A methionine in a loop of the target reaches in among the aromatic side chains of an antibody, and it makes a good landmark for this site. Our target is a non-heme iron oxygenase ferredoxin subunit from Actinomycetota, and our binder is an antibody Fv.

Here is the target: MTELTRLCALDDIDPEAGLRVDVGELRIALVRIDDDVYAIGDRCSHADVSLADGEVDVDDCAIECPKHGSLFSLTTGEPLSMPAVRPVPVYSIEVVGPDVMLRPAAADQAPDVPAQESS

And here is the starting design: VH: EVQLVESGAEVKKPGASVKVSCKASGYTNTYAEGHWVRQAPGQRLEWMGWIFFKNGFRKYSQKFQDRVTITRDTSASTAYMELSSLRSEDTAIYYCARFQYYEEEIEGILEDILEFYWGQGTLVTVSS VL: QSALTQPASVSGSPGQSITISCTGTSSNIGRYDYVSWFQQHPGKAPKLMLYDVSKRASGVSSRFSGSKSGNTASLTISGLQAEDEADYYCSSSGPFGRTVFGGGTKLTVL

Predicted starting complex, target first:
């Protein structure tokens, strides 16, 4: 079955802001920039805080962790700045009429951890 | 156990540009920020900007943003800083610094380890 | 954004505790819990002492501690020793990856 799961109404997400939604065991930050909506894991990979509460960097298409200031890419889930070093998941969503819908297929599940490399 | 080696000293005339390199060797990874800091004679440290090796994301201090360009070559583990439109007050030692994270398992617990490294400094002298 | 404000100098006697302040704004220190402290002896490269406000870097003595309240971060050195005489710099996260730095404090041990 390829059912979409409704997350929220598009209008529930303030312009240039995030909204946390919980669906089953998933904790998702939805971020709206213009007519685009991005979905990433809501839990900052460096500290247990909500990324949806962070400021949106429209120019870099990123959201800032409210605790330490790390930027996370809304398109890749990767940190753009330290202290965070692990990515957060990216979720596949689409807007259907007035609603933001989650696709059932999951992206990569766990953040990778950097390893030391000799040069 | 990372070592940073900067390029050699430079003498420049006002209006020229300088590009300083900073090569990291040893246990490097791409989860690292390369920072550039300068110290003029008798002065305190002055931060110029940084670049994240994994994706090239970078930010500059507002004082330098119109004249500085920071780049990196991930395959060579090397960061670069170029400062244009040089003036005599740009005479300083230019340091690169590297913050690097890795995860280490200690007694069954994964810990994030932050390491910090500093280059030997590159003297840039700007004189007419 | 504005540089962080540190006193130009502080002094203390061996065995005392001293505190170095680092004052920013609600846009940097008041907002983020990412404050670092660096120690620099004359003619030497800086050394990271503290990060994340209060975490000691590897090999740093427990005599060094960090805290913040409102827009001010503090580095406290207890049991002051002659080798603590150095310049001390703070830094903080700023908006959207713009790191901000203090101008440094000279610590003299009398």
């Amino acid at each position: 079955m390829t059912e979409l799961t409704r997350l929220c109404a598009l209008d529930d997400i303030d312009p240039e802001a995030g909204l946390r939604v919980d669906v089953g065991e998933l904790r998702i930050a939805l971020v709206r920039i213009d007519d685009d909506v991005y979905a990433i894991g809501d839990r900052c990979s460096h500290a247990d805080v909500s990324l949806a509460d962070g400021e949106v960097d429209v120019d870099d298409c990123a959201i800032e962790c409210p605790k330490h200031g790390s930027l996370f890419s809304l398109t890749t889930g990767e940190p753009l700045s330290m202290p965070a070093v692990r990515p957060v998941p990216v979720y596949s969503i689409e807007v259907v009429g007035p609603d933001v819908m989650l696709r059932p297929a999951a992206a990569d599940q766990a953040p990778d951890v950097p390893a030391q490399e000799s040069s | 156990e990372v070592q940073l080696v900067e390029s050699g000293a430079e003498v420049k005339k006002p209006g020229a540009s300088v590009k300083v390199s900073c090569k990291a060797s040893g246990y490097t990874n791409t989860y690292a920020e390369g920072h550039w800091v300068r110290q003029a004679p008798g002065q305190r440290l002055e931060w110029m900007g940084w670049i994240f090796f994994k994706n090239g994301f970078r930010k500059y201090s507002q004082k330098f943003q119109d004249r500085v360009t920071i780049t990196r070559d991930t395959s060579a583990s090397t960061a670069y800083m170029e400062l244009s439109s040089l003036r005599s007050e740009d005479t300083a030692i230019y340091y690169c610094a590297r913050f690097q994270y890795y995860e280490e398992e200690i007694e069954g617990i994964l810990e994030d380890i932050l390491e910090f490294y500093w280059g030997q400094g590159t003297l840039v002298t700007v004189s007419s | 954004q504005s540089a962080l404000t540190q006193p130009a100098s502080v002094s203390g006697s061996p065995g005392q505790s001293i505190t170095i302040s680092c004052t920013g704004t609600s846009s940097n220190i008041g907002r983020y819990d990412y404050v670092s402290w660096f120690q620099q002896h004359p003619g030497k490269a800086p050394k990271l002492m503290l990060y994340d406000v209060s975490k000691r870097a590897s090999g740093v003595s427990s005599r060094f501690s960090g805290s913040k309240s409102g827009n001010t971060a503090s580095l406290t050195i207890s049991g002051l020793q002659a080798e603590d005489e150095a310049d001390y710099y703070c830094s903080s996260s700023g908006p959207f990856g713009r790191t901000v730095f203090g101008g440094g404090t000279k610590l003299t041990v009398l």

Every structure and every change in binding we discuss is computed, not measured. Numbering runs sequentially along each chain. Binder residues are marked VH or VL, and the others, like our methionine M82, are the target's. Each step tests a mutation on the working design, the best one so far.

## Step 1: VH F57L

Carrying VH F57L, the binder is predicted to bind worse than the working design. In CDR-H2, the phenylalanine lies against D60, L71 and L80, whereas leucine reaches only L80. Being hydrophobic is apparently not enough to span this patch.

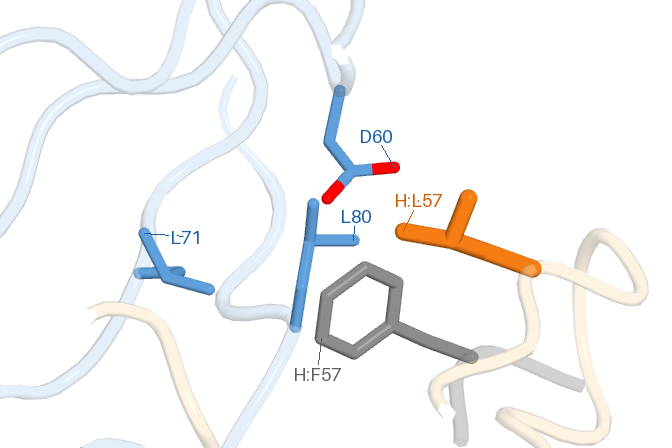
VH F57L beside target D60, L71 and L80, with the old side chain gray, the new one orange and the target residues blue. Throughout, dashed lines are the polar contacts of just the one model drawn; only those that persist from model to model count as bonds in the text.

## Step 2: VL S93G

After VL S93G, the modelled binder likely binds as before. This CDR-L3 serine hydrogen-bonds to the backbone of H68, and glycine makes no lasting contact, so the bond seems dispensable. As with any tie, we keep the working design.

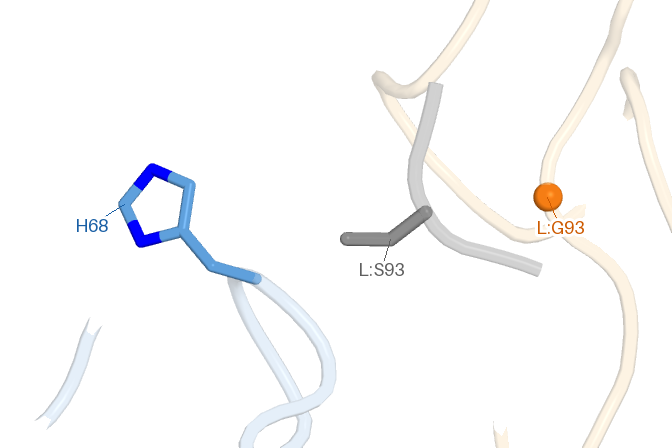
VL S93G beside target H68.

## Step 3: VL G97E

The VL G97E variant is predicted to bind on par with the working design. The CDR-L3 glycine only grazes L71, and glutamate finds no stable partner. Next door, VL R98 gains a hydrogen bond to the M82 backbone, with no evident benefit.

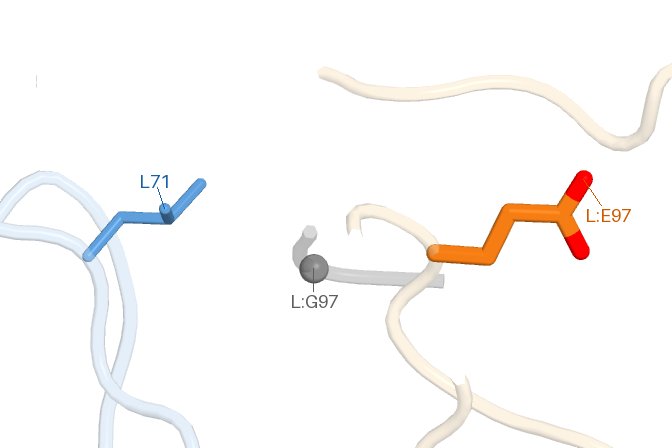
VL G97E near target L71.

## Step 4: VH Y27S

For the VH Y27S variant, we'd expect binding to match the working design's. In CDR-H1, tyrosine rests on Q116, while serine rests on E117. The target's tail seems not to need a large ring here.

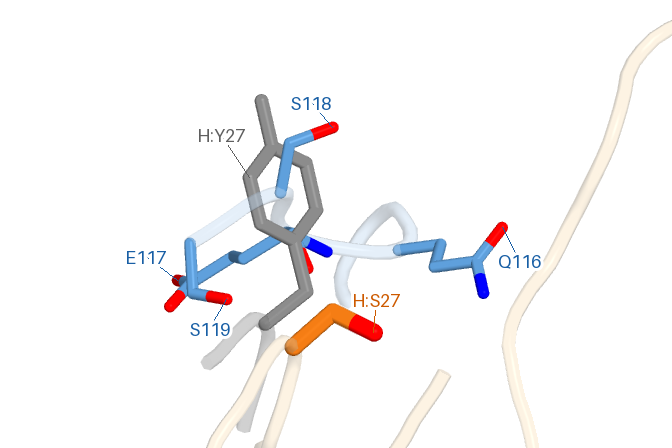
VH Y27S alongside target Q116, E117, S118 and S119.

## Step 5: VH N55Y

Carrying VH N55Y, the binder is predicted to bind like the working design. The CDR-H2 asparagine hydrogen-bonds to the P79 backbone; tyrosine instead leans on E78 and hydrogen-bonds to it. That may be an even trade.

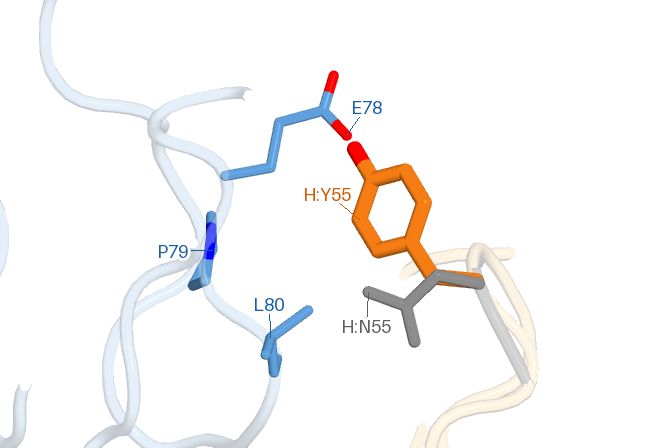
VH N55Y with target E78, P79 and L80.

## Step 6: VH F57T

After VH F57T, the modelled binder likely binds more loosely. Threonine touches L80 and adds a hydrogen bond to its backbone, but gives up D60 and L71. The new bond apparently cannot replace the ring's broad coverage, and phenylalanine stays.

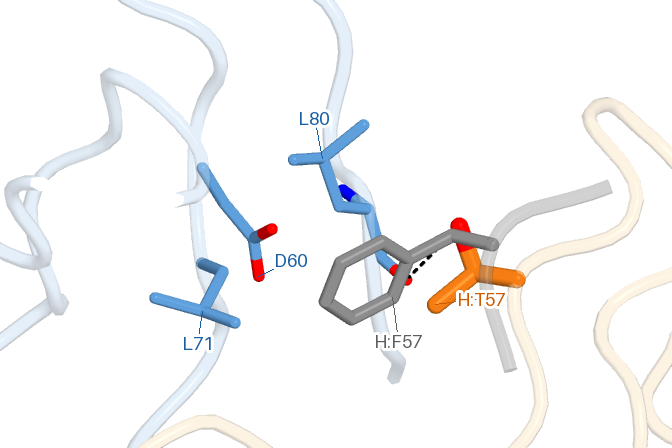
VH F57T with target D60, L71 and L80.

## Step 7: VL Y32E

The VL Y32E variant is expected to show binding on par with the working design. This CDR-L1 tyrosine hydrogen-bonds to E64 and sits against E64, H68 and G69. Glutamate loses all that and puts a negative charge near E64, while VL Y34 comes away from H68 and P83. These contacts don't explain the tie.

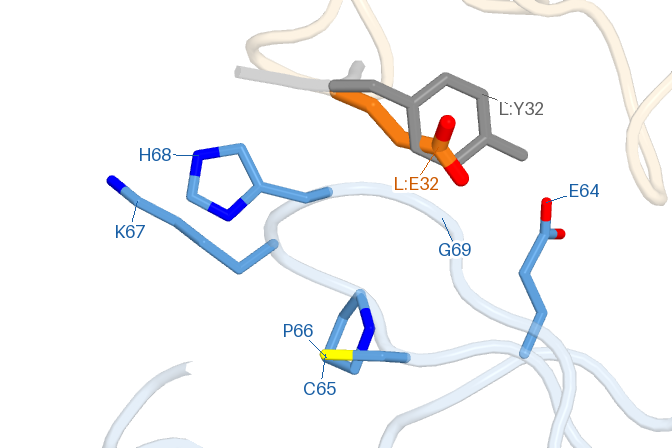
VL Y32E beside the target stretch from E64 to G69.

## Step 8: VL F96G

For the VL F96G variant, we'd expect binding to be weaker than the working design's. The CDR-L3 phenylalanine covers E55, V56, D57 and E64, and its backbone hydrogen-bonds to E64. Notice that even acidic residues offer carbon atoms for a ring to rest on. The glycine variant cannot be placed reliably, so lost packing and a floppier loop are only plausible explanations.

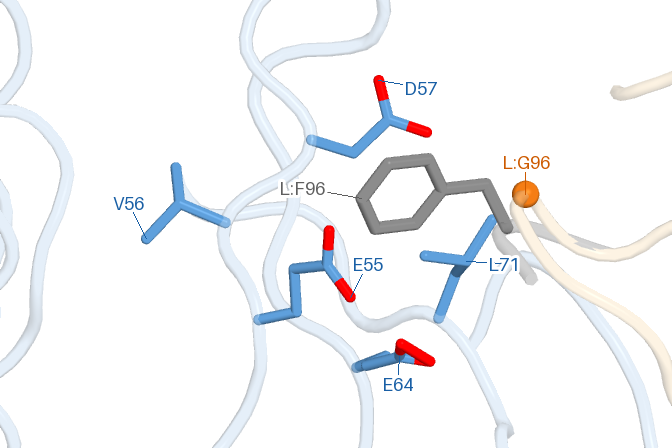
VL F96G with target E55, V56, D57, E64 and L71.

## Step 9: VH F57I

Carrying VH F57I, the binder is predicted to bind worse than the working design. Isoleucine loses D60 and L71 and only brushes L80, and VH N55 loses its bond to the P79 backbone. A branched side chain seems a poor substitute for a flat ring.

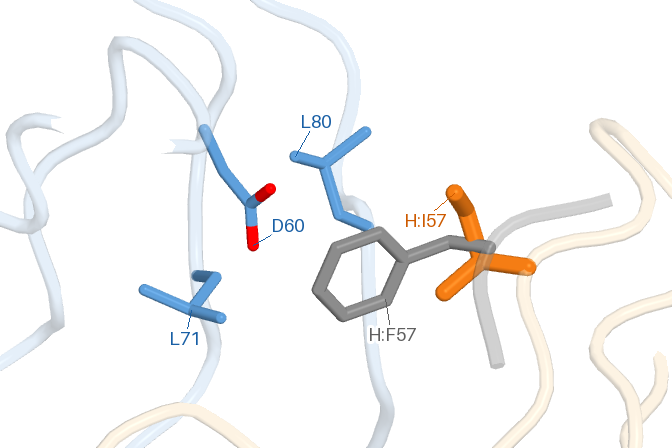
VH F57I near target D60, L71 and L80.

## Step 10: VH E33Y

After VH E33Y, the modelled binder likely binds as before. The CDR-H1 glutamate touches M82 and hydrogen-bonds to its backbone. Tyrosine touches S81 and M82 and bonds to the backbones of S81 and A84. Around it, VH H35 meets M82, VH W50 replaces VH F52 on L80, and VH N55 switches its bond from P79 to E78. The gains and losses appear to cancel.

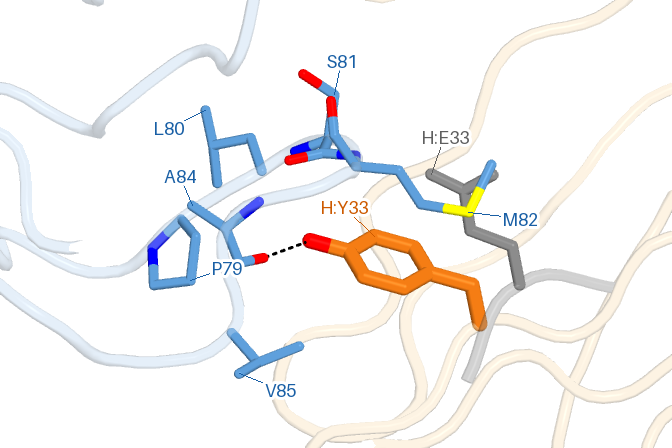
VH E33Y at the target loop carrying S81, M82 and A84.

## Step 11: VH E33S

The VH E33S variant is predicted to bind about as well as the working design. Serine scarcely reaches M82 and lacks the bond to its backbone, and VH N55 lets go of P79. With both a large and a small replacement tolerated, this position looks permissive.

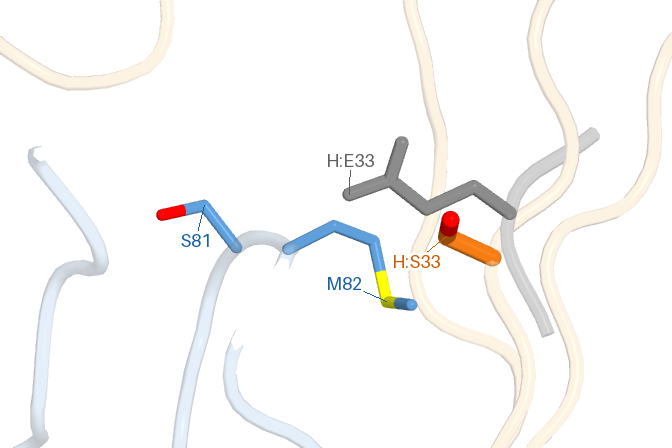
VH E33S beside target S81 and M82.

## Step 12: VH F57V

For the VH F57V variant, we'd expect weaker binding than the working design's. No trustworthy model of this complex emerges, so we cannot read its contacts. Valine is probably too short to bridge D60, L71 and L80, which would fit leucine, threonine and isoleucine.

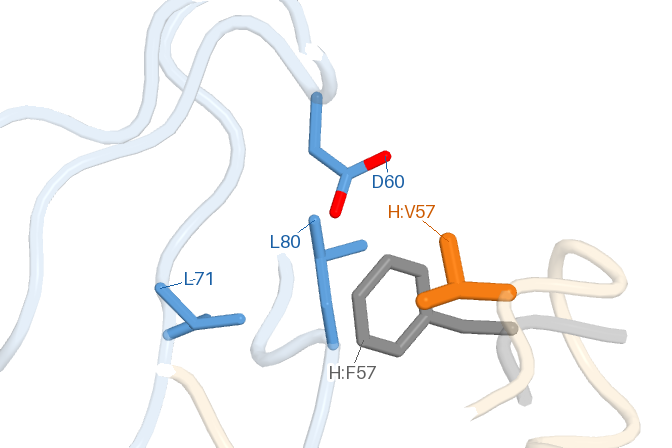
VH F57V with target D60, L71 and L80.

## Step 13: VH A32P

Carrying VH A32P, the binder is predicted to bind like the working design. The CDR-H1 alanine just skims M82, and proline holds no contact. VH Y31 leaves V85, VH N55 loses its P79 bond and VL R31 its salt bridge to E55, while VH E103 settles against R86. The interface seems to absorb these shifts.

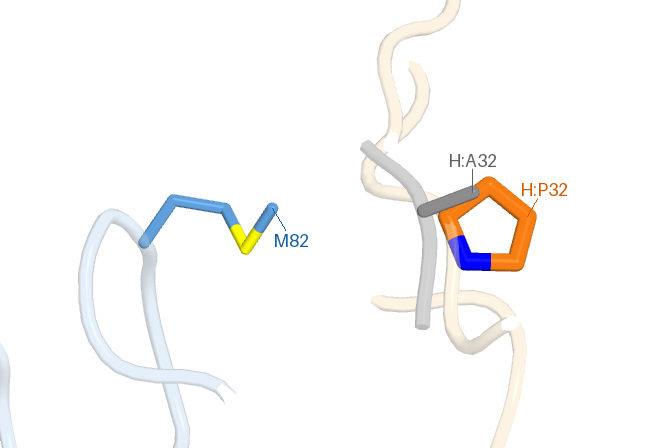
VH A32P near target M82.

## Step 14: VH F99W

After VH F99W, the modelled binder likely binds tighter, and it becomes the working design. At this CDR-H3 position both rings press on M82, so no new partner explains the gain. Methionine's polarizable sulfur pairs well with aromatic faces, and tryptophan's larger face may cover it more fully.

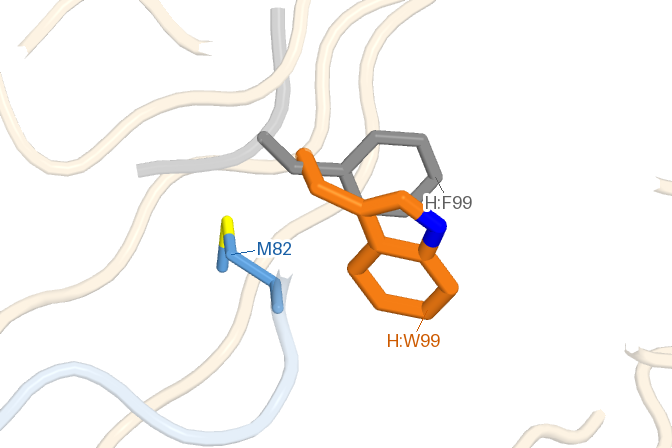
VH F99W beside target M82.

## Step 15: VL Y34N

The VL Y34N variant is predicted to show stronger binding than the working design, so we keep it alongside VH F99W. In CDR-L1, tyrosine lies against H68 and P83; asparagine stays on H68 and hydrogen-bonds to its backbone.

The neighbours adjust too. VL D52 now packs against H68, VL Y32 trades H68 for P66, VL D33 loses its backbone bond to H68, and VL R31 loses its salt bridge to E64. The compact amide may fit this loop better, though we cannot separate its bond from these rearrangements.

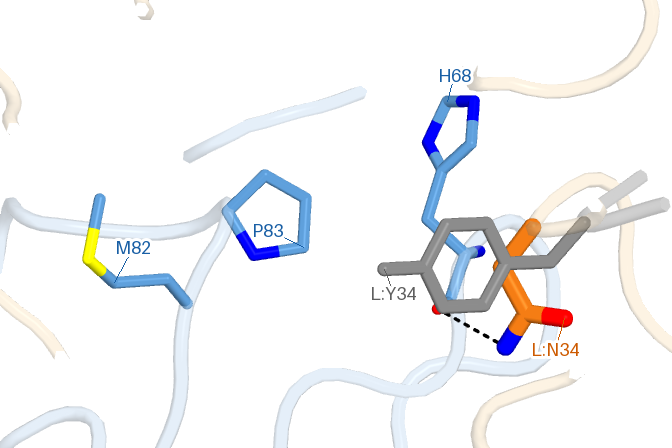
VL Y34N with target H68, M82 and P83.

## What this target wants

The best design carries VH F99W + VL Y34N: VH: EVQLVESGAEVKKPGASVKVSCKASGYTNTYAEGHWVRQAPGQRLEWMGWIFFKNGFRKYSQKFQDRVTITRDTSASTAYMELSSLRSEDTAIYYCARWQYYEEEIEGILEDILEFYWGQGTLVTVSS VL: QSALTQPASVSGSPGQSITISCTGTSSNIGRYDNVSWFQQHPGKAPKLMLYDVSKRASGVSSRFSGSKSGNTASLTISGLQAEDEADYYCSSSGPFGRTVFGGGTKLTVL

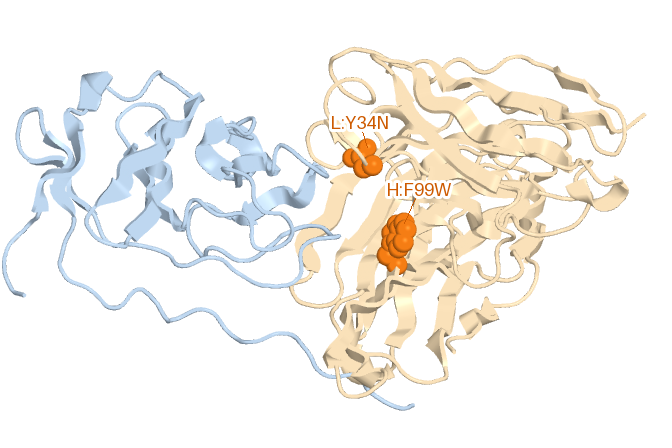
The final complex, with the target pale blue, the binder pale orange, and the side chains of VH F99W + VL Y34N as orange spheres.

This design is predicted to bind far better than the start, with moderate confidence in its modelled interface.

The predictions favor broad aromatic side chains at three places: tryptophan at VH 99 against M82, phenylalanine at VH 57 across D60, L71 and L80, and phenylalanine at VL 96 over E55, V56, D57 and E64. At VL 34 they prefer a small amide that can bond to the H68 backbone.

Complementary charges accompany these contacts, although no step tests them: VH K59 pairs with D57 and D60, VH E103 and VH D112 with R86, VL R31 with E55, and VL D33 with K67. The mutations tried at VH 27, 32, 33 and 55 and at VL 32, 93 and 97 make little predicted difference.

What the predictions tell us to avoid is stripping the ring from VL 96, or trading the ring at VH 57 for a smaller side chain, whether hydrophobic or polar.